The binder covered a surface of the pterin-binding domain-containing protein from Candidatus Yanofskybacteria that consisted mostly of loops, with exposed hydrophobic side chains, accessible backbone groups and several charges. The binder was a nanobody of 126 residues. All structures and changes in binding described here were predicted, not measured.

Target sequence: MIQIVPSILTNSSEEFEKMMHLIEPHFSSVHLDIADGVFVPNTTIKGIDELEKTRTPLKMAVHLMVWEPENTLETWLNTGVETLIFHIESTGKMDELIIKTREKGKRVGIAINPDTSSEAVGPFVNKIDFVHFMTVNPGFYGSEFKEEVLGKIKDFSQQYPDIEIWVDGGIDLTTAKKVVESGADVLIVGSYFFKQSQDFGEALENMKKVVS

Starting nanobody: QVQLVESGGGLVQPGGSLRLSCAASGSISNFPRNGWYRQAPGKQRELVAHILRRGFAQYADSVKGRFTISRDNAKNTVYLQMNSLKPEDTAVYYCNEIRPPDGGGSPGDDGYEDSWGQGTQVTVSS

Backbone model:
Amino acid sequence: MIQIVPSILTNSSEEFEKMMHLIEPHFSSVHLDIADGVFVPNTTIKGIDELEKTRTPLKMAVHLMVWEPENTLETWLNTGVETLIFHIESTGKMDELIIKTREKGKRVGIAINPDTSSEAVGPFVNKIDFVHFMTVNPGFYGSEFKEEVLGKIKDFSQQYPDIEIWVDGGIDLTTAKKVVESGADVLIVGSYFFKQSQDFGEALENMKKVVS
Amino acid sequence: QVQLVESGGGLVQPGGSLRLSCAASGSISNFPRNGWYRQAPGKQRELVAHILRRGFAQYADSVKGRFTISRDNAKNTVYLQMNSLKPEDTAVYYCNEIRPPDGGGSPGDDGYEDSWGQGTQVTVSS
């Protein structure tokens, strides 16, 4: 069963609130992108104050595109978010991040950029809940979908058939089926909903039809 | 205050190679990210390549497979090896780095700063 999760990437607290209200009638989960301008060129909202102010029934996953996330981990652990996602490229303390996150009863995923070998995740595969494949260069709206990542996803899926696979970047009606056929379990979808659609319910049903 | 000086630019024929260097006046070992940008006349500055302290690199689609970024902490220098050069690569190339504030970087700290070199001209003649 394929899960489709909307993602929010914004540098405006006001826009964040509006995007949350658009999502809530149609989805049970949301994926929040946080970028610090250090790990990636973009800067977003910090996220903590925004989450504190927002009362939502949505399950929250936070994708930390931040340098050395161990330095802010405790703040995130003290929020109601259910899932934290750390980039393998961003830290030398991944074991610490995994242990502390799981001790707080939260799910943990490892993200990898398009050019990063999935072998980098190997030491951690049995300690995490999922691997999160980027199919675009992170931190940019509308970055081009990287077709070459599909082979990496497929190889990983065959090597680790029991590990959940999340895919994030450039997912729309033309790419969604390819991503699912490569082994994705969860599709993280941003601009397809917020920039290409005026009716989230219809957009969601159209994507569900494409991925069968 | 770390100063950045680019060198290695010049005039080359299409298909040629150049190696750009970005020498820093101090240690770069703690900088999370170093990069190269370029700006052609009348165009916006664009990211060409960057490399994280942990050795992971990313490239613009237009240069991937032709350019290689590398970092030598012992020499406090970042390199851009440019192969198979095309007229479209003609631009002023700037090195860039993200550095922590003078007291070092802290969790949640907004004090990270960009440092930029003065640029080096690369011209690929037709």

Numbering runs sequentially along each chain rather than following an antibody scheme. At the start, the nanobody's CDR1 and CDR3 converged on target V38, while CDR2 lay across target F39, W67 and E89. Framework residues D61 and K64 formed salt bridges with target K146, D115 and E148. Each trial was compared with the baseline, the best design up to that point. All mutations were in the binder.

## Trial 1: position 110

D110→Y left predicted binding unchanged. In CDR3, the aspartate's salt bridge with target K46 gave way to tyrosine packing against K46 and D36. The bridge was apparently replaceable, but the ring offered no net gain and was not kept.

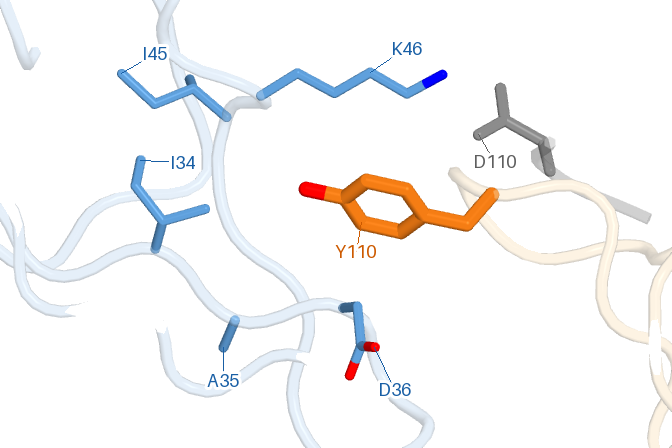
D110→Y near target D36 and K46, with the old side chain in gray, the new one in orange and target residues in blue. In every panel, a dashed line is a polar contact in that particular model; some don't hold up in repeat predictions, and the text doesn't count them.

## Trial 2: positions 53, 56 and 110

With R53→Y + F56→S + D110→E, predicted affinity fell sharply. In CDR2, R53 had touched target W67 and paired with E68, and F56 had rested against E89 and T116. Serine removed much of that second surface, a plausible cost. However, the variant could not be placed reliably on the target, and no single mutation could be blamed.

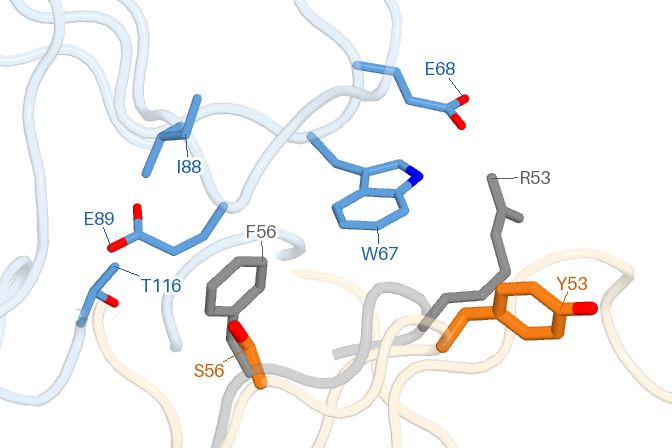
R53→Y and F56→S overlaid on the baseline pose, near target W67, E68, E89 and T116.

## Trial 3: positions 53 and 54

Predicted binding was unchanged by R53→G + R54→L. Glycine gave up the salt bridge with target E68 and only grazed W67. Leucine retained contact with target T91 but lost the arginine's W67 packing and its hydrogen bonds to the I88 and T91 backbone. Binder Y59 gained a backbone hydrogen bond to target D115, which may have compensated. The pair was set aside, though neither arginine appeared essential.

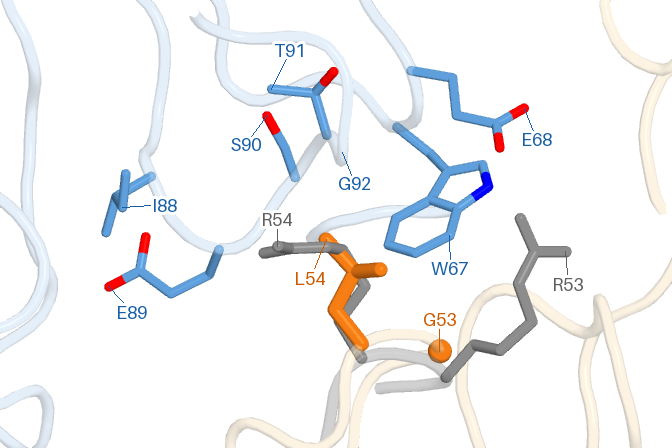
R53→G and R54→L beside target W67, E68, I88 and T91.

## Trial 4: position 110

D110→P made no appreciable difference to predicted affinity. Proline had no stable target contact, while nearby binder P107 picked up target W67. Losing the K46 salt bridge again seemed to cost little, and the baseline stood.

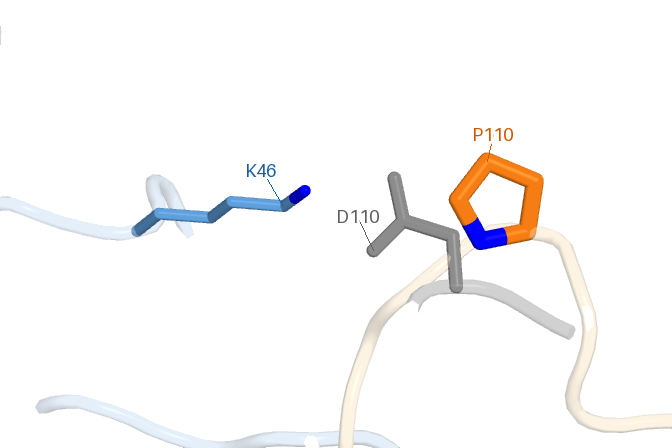
D110→P near target K46.

## Trial 5: position 54

The R54→K variant was expected to be a weaker binder and was dropped. Lysine preserved the charge and the hydrogen bonds to target I88 and T91, but no longer lay against W67. Arginine's flat guanidinium group may have suited the indole better. That was at most a partial explanation, since leucine had also lost this contact in trial 3, albeit with a second mutation.

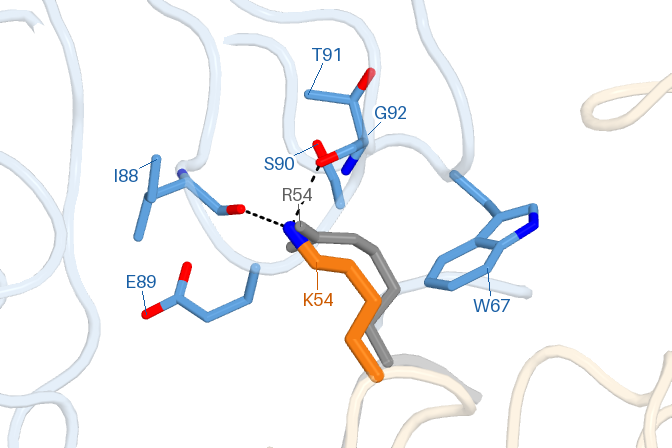
R54→K among target W67, I88 and T91.

## Trial 6: position 32

P32→D greatly reduced predicted binding. The CDR1 proline had nestled against target V38 and W67, and the variant yielded no trustworthy binding geometry. A carboxylate was probably costly to bury between two hydrophobic side chains, and the loop may also have needed proline's rigidity.

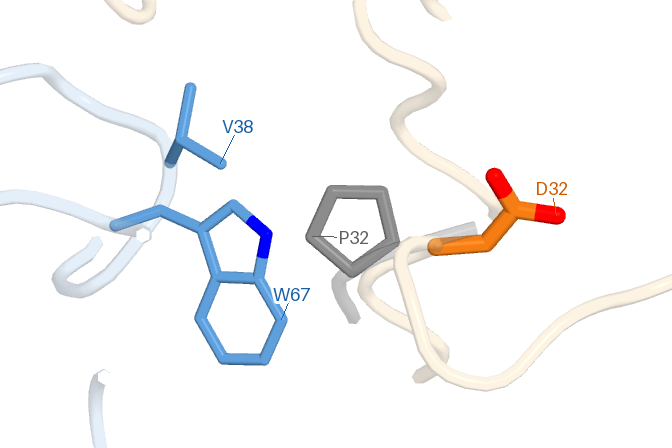
P32→D overlaid on the baseline pose, beside target V38 and W67.

## Trial 7: positions 52 and 57

Predicted affinity was lower with L52→M + A57→S. Methionine retained the leucine's contacts with target F39 and W67 but not E89, while position 57 only brushed target D115 before and after. The more flexible methionine may have fitted less snugly, but the two CDR2 mutations were not separated. Neither was retained.

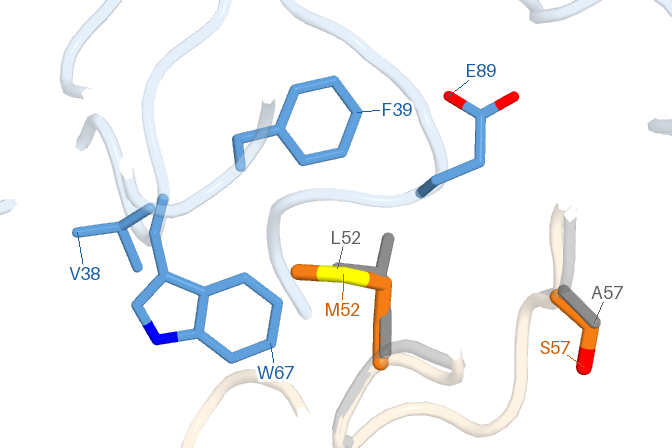
L52→M and A57→S, with target V38, F39, W67 and E89.

## Trial 8: positions 52 and 112

L52→A + Y112→V gave a variant expected to be a much weaker binder. L52 had contacted target F39, W67 and E89, and Y112 in CDR3 had covered V38. Shrinking both presumably stripped hydrophobic surface from two sites at once, although the modelled complex was too uncertain to show this.

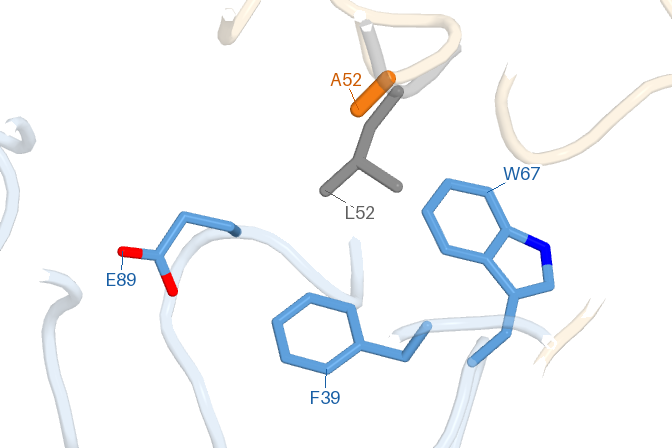
L52→A overlaid on the baseline pose, near target F39, W67 and E89.

## Trial 9: positions 53, 58 and 107

R53→G + Q58→S + P107→R improved predicted binding. Glycine again abandoned target E68. At CDR2 position 58, a hydrogen bond to target N137 was exchanged for contact with F140, which the smaller serine may have approached more easily. R107 in CDR3 touched target N71, as proline had. Binder L52 lost target W67 and E89, so the gain was not simply a matter of more contact. No mutation could be credited individually, and all three entered the baseline.

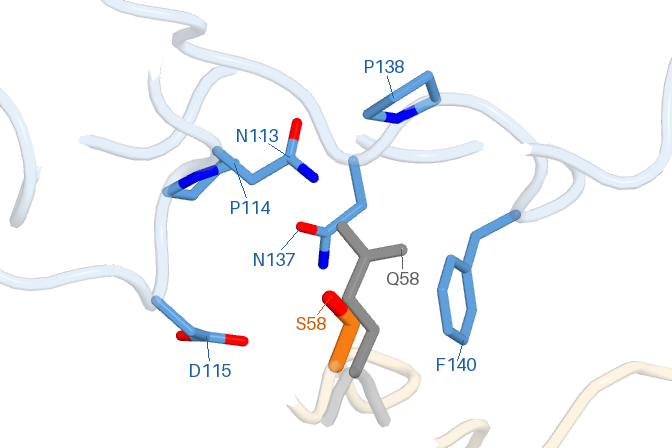
Q58→S near target D115, N137 and F140.

## Trial 10: position 34

Predicted affinity rose with N34→S, which was carried forward. Neither side chain at this CDR1 position made a persistent target contact, so the interface did not explain the result. An indirect effect on the loop bearing binder P32 and R33 was one possibility.

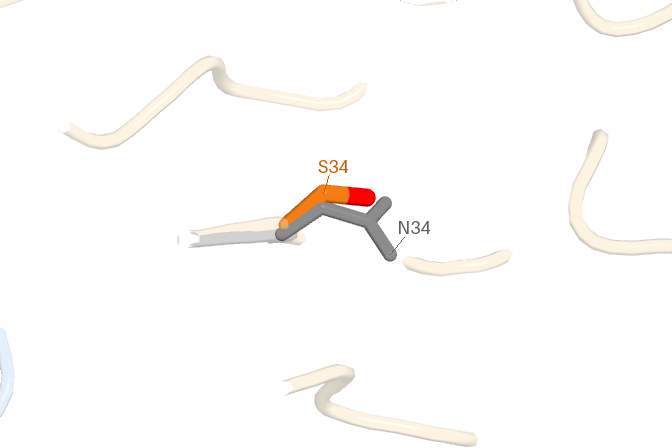
N34→S, with no target residue close enough to be drawn.

## Trial 11: positions 33, 54 and 56

For R33→L + R54→K + F56→N, predicted affinity was far lower. Binder R33 had hydrogen-bonded to the backbone of target G37, V38 and V40, which a leucine side chain cannot do. Asparagine removed the ring beside target E89 and T116, and lysine at 54 had already been unfavorable alone. With no dependable model of the complex, their shares of the loss remained unknown.

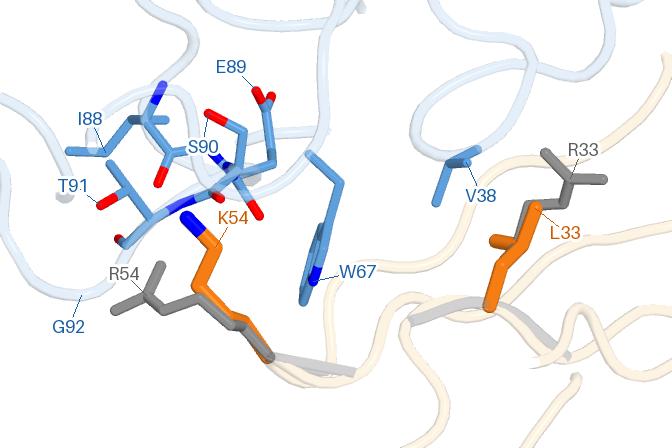
R33→L and R54→K overlaid on the baseline pose, near target V38, W67, I88 and T91.

## Trial 12: positions 33 and 52

R33→M + L52→Y reduced predicted binding. Methionine lost the arginine's backbone hydrogen bonds and its contact with target P41. Tyrosine reached further than leucine, adding target W67, E89 and a hydrogen bond to the F39 backbone. These gains may have been outweighed by the losses at 33, or by binder D61 approaching the like-charged target E148. The baseline stood.

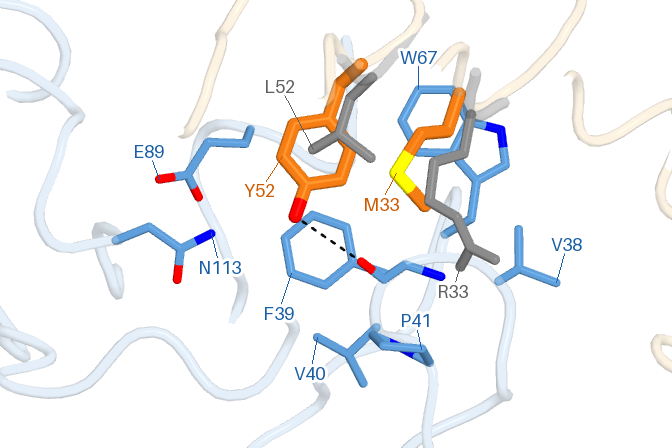
R33→M and L52→Y beside target V38, F39, V40, W67 and E89.

## Trial 13: positions 56, 59 and 112

Predicted affinity fell steeply with F56→P + Y59→K + Y112→R. Proline touched target D115 and T116 instead of E89 and T116. Position 59 lost its backbone hydrogen bond to target N137, while R112 stayed against V38 and bonded to the G37 backbone. Binder K64 also lost its salt bridge with target D115. Replacing three aromatic residues may have disturbed CDR2 as well as its contacts, and the set was discarded.

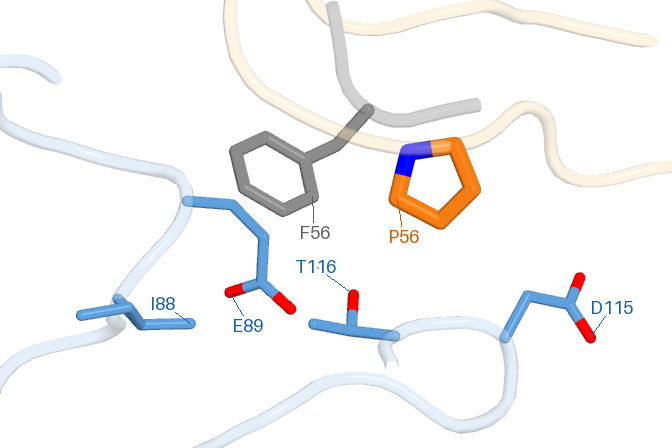
F56→P near target E89, D115 and T116.

## Trial 14: positions 56 and 57

The F56→G + A57→P variant was expected to be a weaker binder. Glycine left no lasting contact with target E89 or T116, and proline, like alanine, merely skimmed D115. A new salt bridge from binder R54 to target E68 did not make up the difference. The missing ring was a likely cause, though both mutations also altered backbone flexibility, and neither was kept.

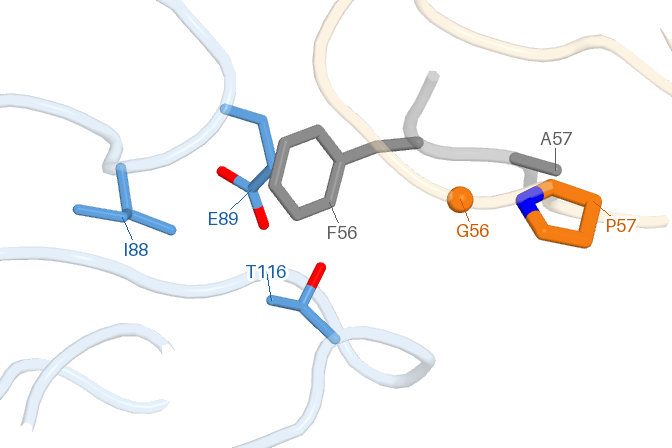
F56→G and A57→P, with target I88, E89 and T116.

## Trial 15: position 58

S58→Y lowered predicted affinity, so serine stayed. Tyrosine leaned against target N137 instead of F140. Binder Y59 lost its backbone hydrogen bond to N137, and binder A60 lost contact with F140, suggesting that the bulky ring pushed this stretch away from the target.

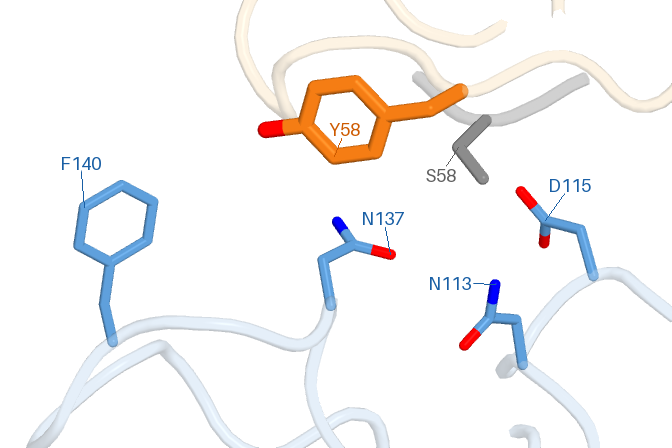
S58→Y near target N137 and F140.

## Trial 16: positions 33 and 50

Predicted binding was strongly reduced by R33→E + H50→L, and no credible arrangement of the complex emerged. H50 in CDR2 had made only glancing contact with target F39, P41 and F140. Glutamate at 33 could not donate arginine's hydrogen bonds and would probably have repelled the target's backbone carbonyls. It was the likelier cause, but was not tested alone.

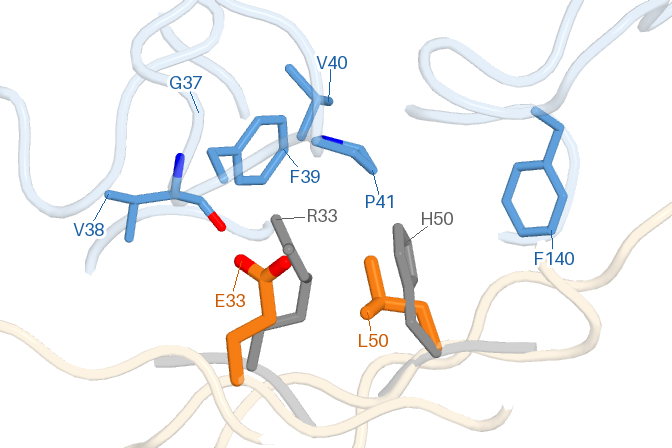
R33→E and H50→L overlaid on the baseline pose, near target G37, V38, V40, P41 and F140.

## Trial 17: positions 54 and 110

With R54→L + D110→P, predicted affinity was higher, and both mutations were kept. Leucine gave up the hydrogen bonds to target I88 and T91 but lay against both W67 and T91, suggesting that nonpolar contact sufficed there. Position 110 had no stable contact before or after, yet CDR3 gained contacts from I98 and P100 to target V38 and from S106 to target D36. Proline may have helped shape that loop. Both mutations had appeared in neutral trials earlier, so the benefit seemed to depend on their combination or on the altered baseline.

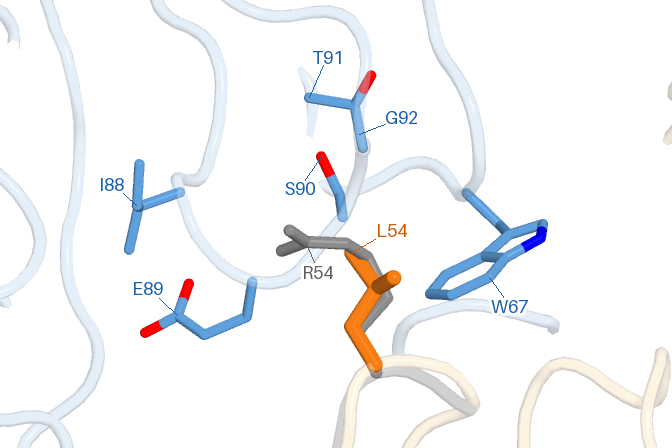
R54→L among target W67, I88 and T91.

## The resulting design

The best design overall carried N34→S + R53→G + R54→L + Q58→S + P107→R + D110→P. Its interface was modelled with confidence, and it was expected to be a much stronger binder than the starting nanobody.

Final nanobody: QVQLVESGGGLVQPGGSLRLSCAASGSISNFPRSGWYRQAPGKQRELVAHILGLGFASYADSVKGRFTISRDNAKNTVYLQMNSLKPEDTAVYYCNEIRPPDGGGSRGDPGYEDSWGQGTQVTVSS

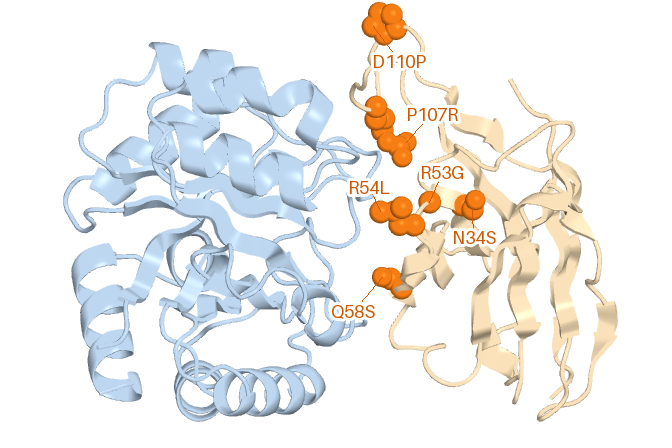
The final complex, with the target in pale blue, the binder in pale orange and side chains that differ from the start as orange spheres.

The predictions favored nonpolar cover for target V38, F39 and W67. Binder P32, I98, P100 and Y112 surrounded V38, L52 met F39, and P32 and L54 met W67. They also favored a hydrogen-bond donor at binder position 33, where arginine engaged the target G37 and V38 backbone, and an aromatic ring at 56 against target E89 and T116. Every variant replacing R33, L52 or F56 fared worse, although each carried other mutations too.

Small residues suited binder positions 34 and 58, and glycine was accommodated at 53. Binder D61, K64 and D109 supplied salt bridges to target K146, D115, E148 and K46, though none was mutated to test its value. The original bridges from positions 53 and 110 appeared dispensable. The predictions argued most directly against an acidic residue at 32, lysine at 54 and a bulky ring at 58.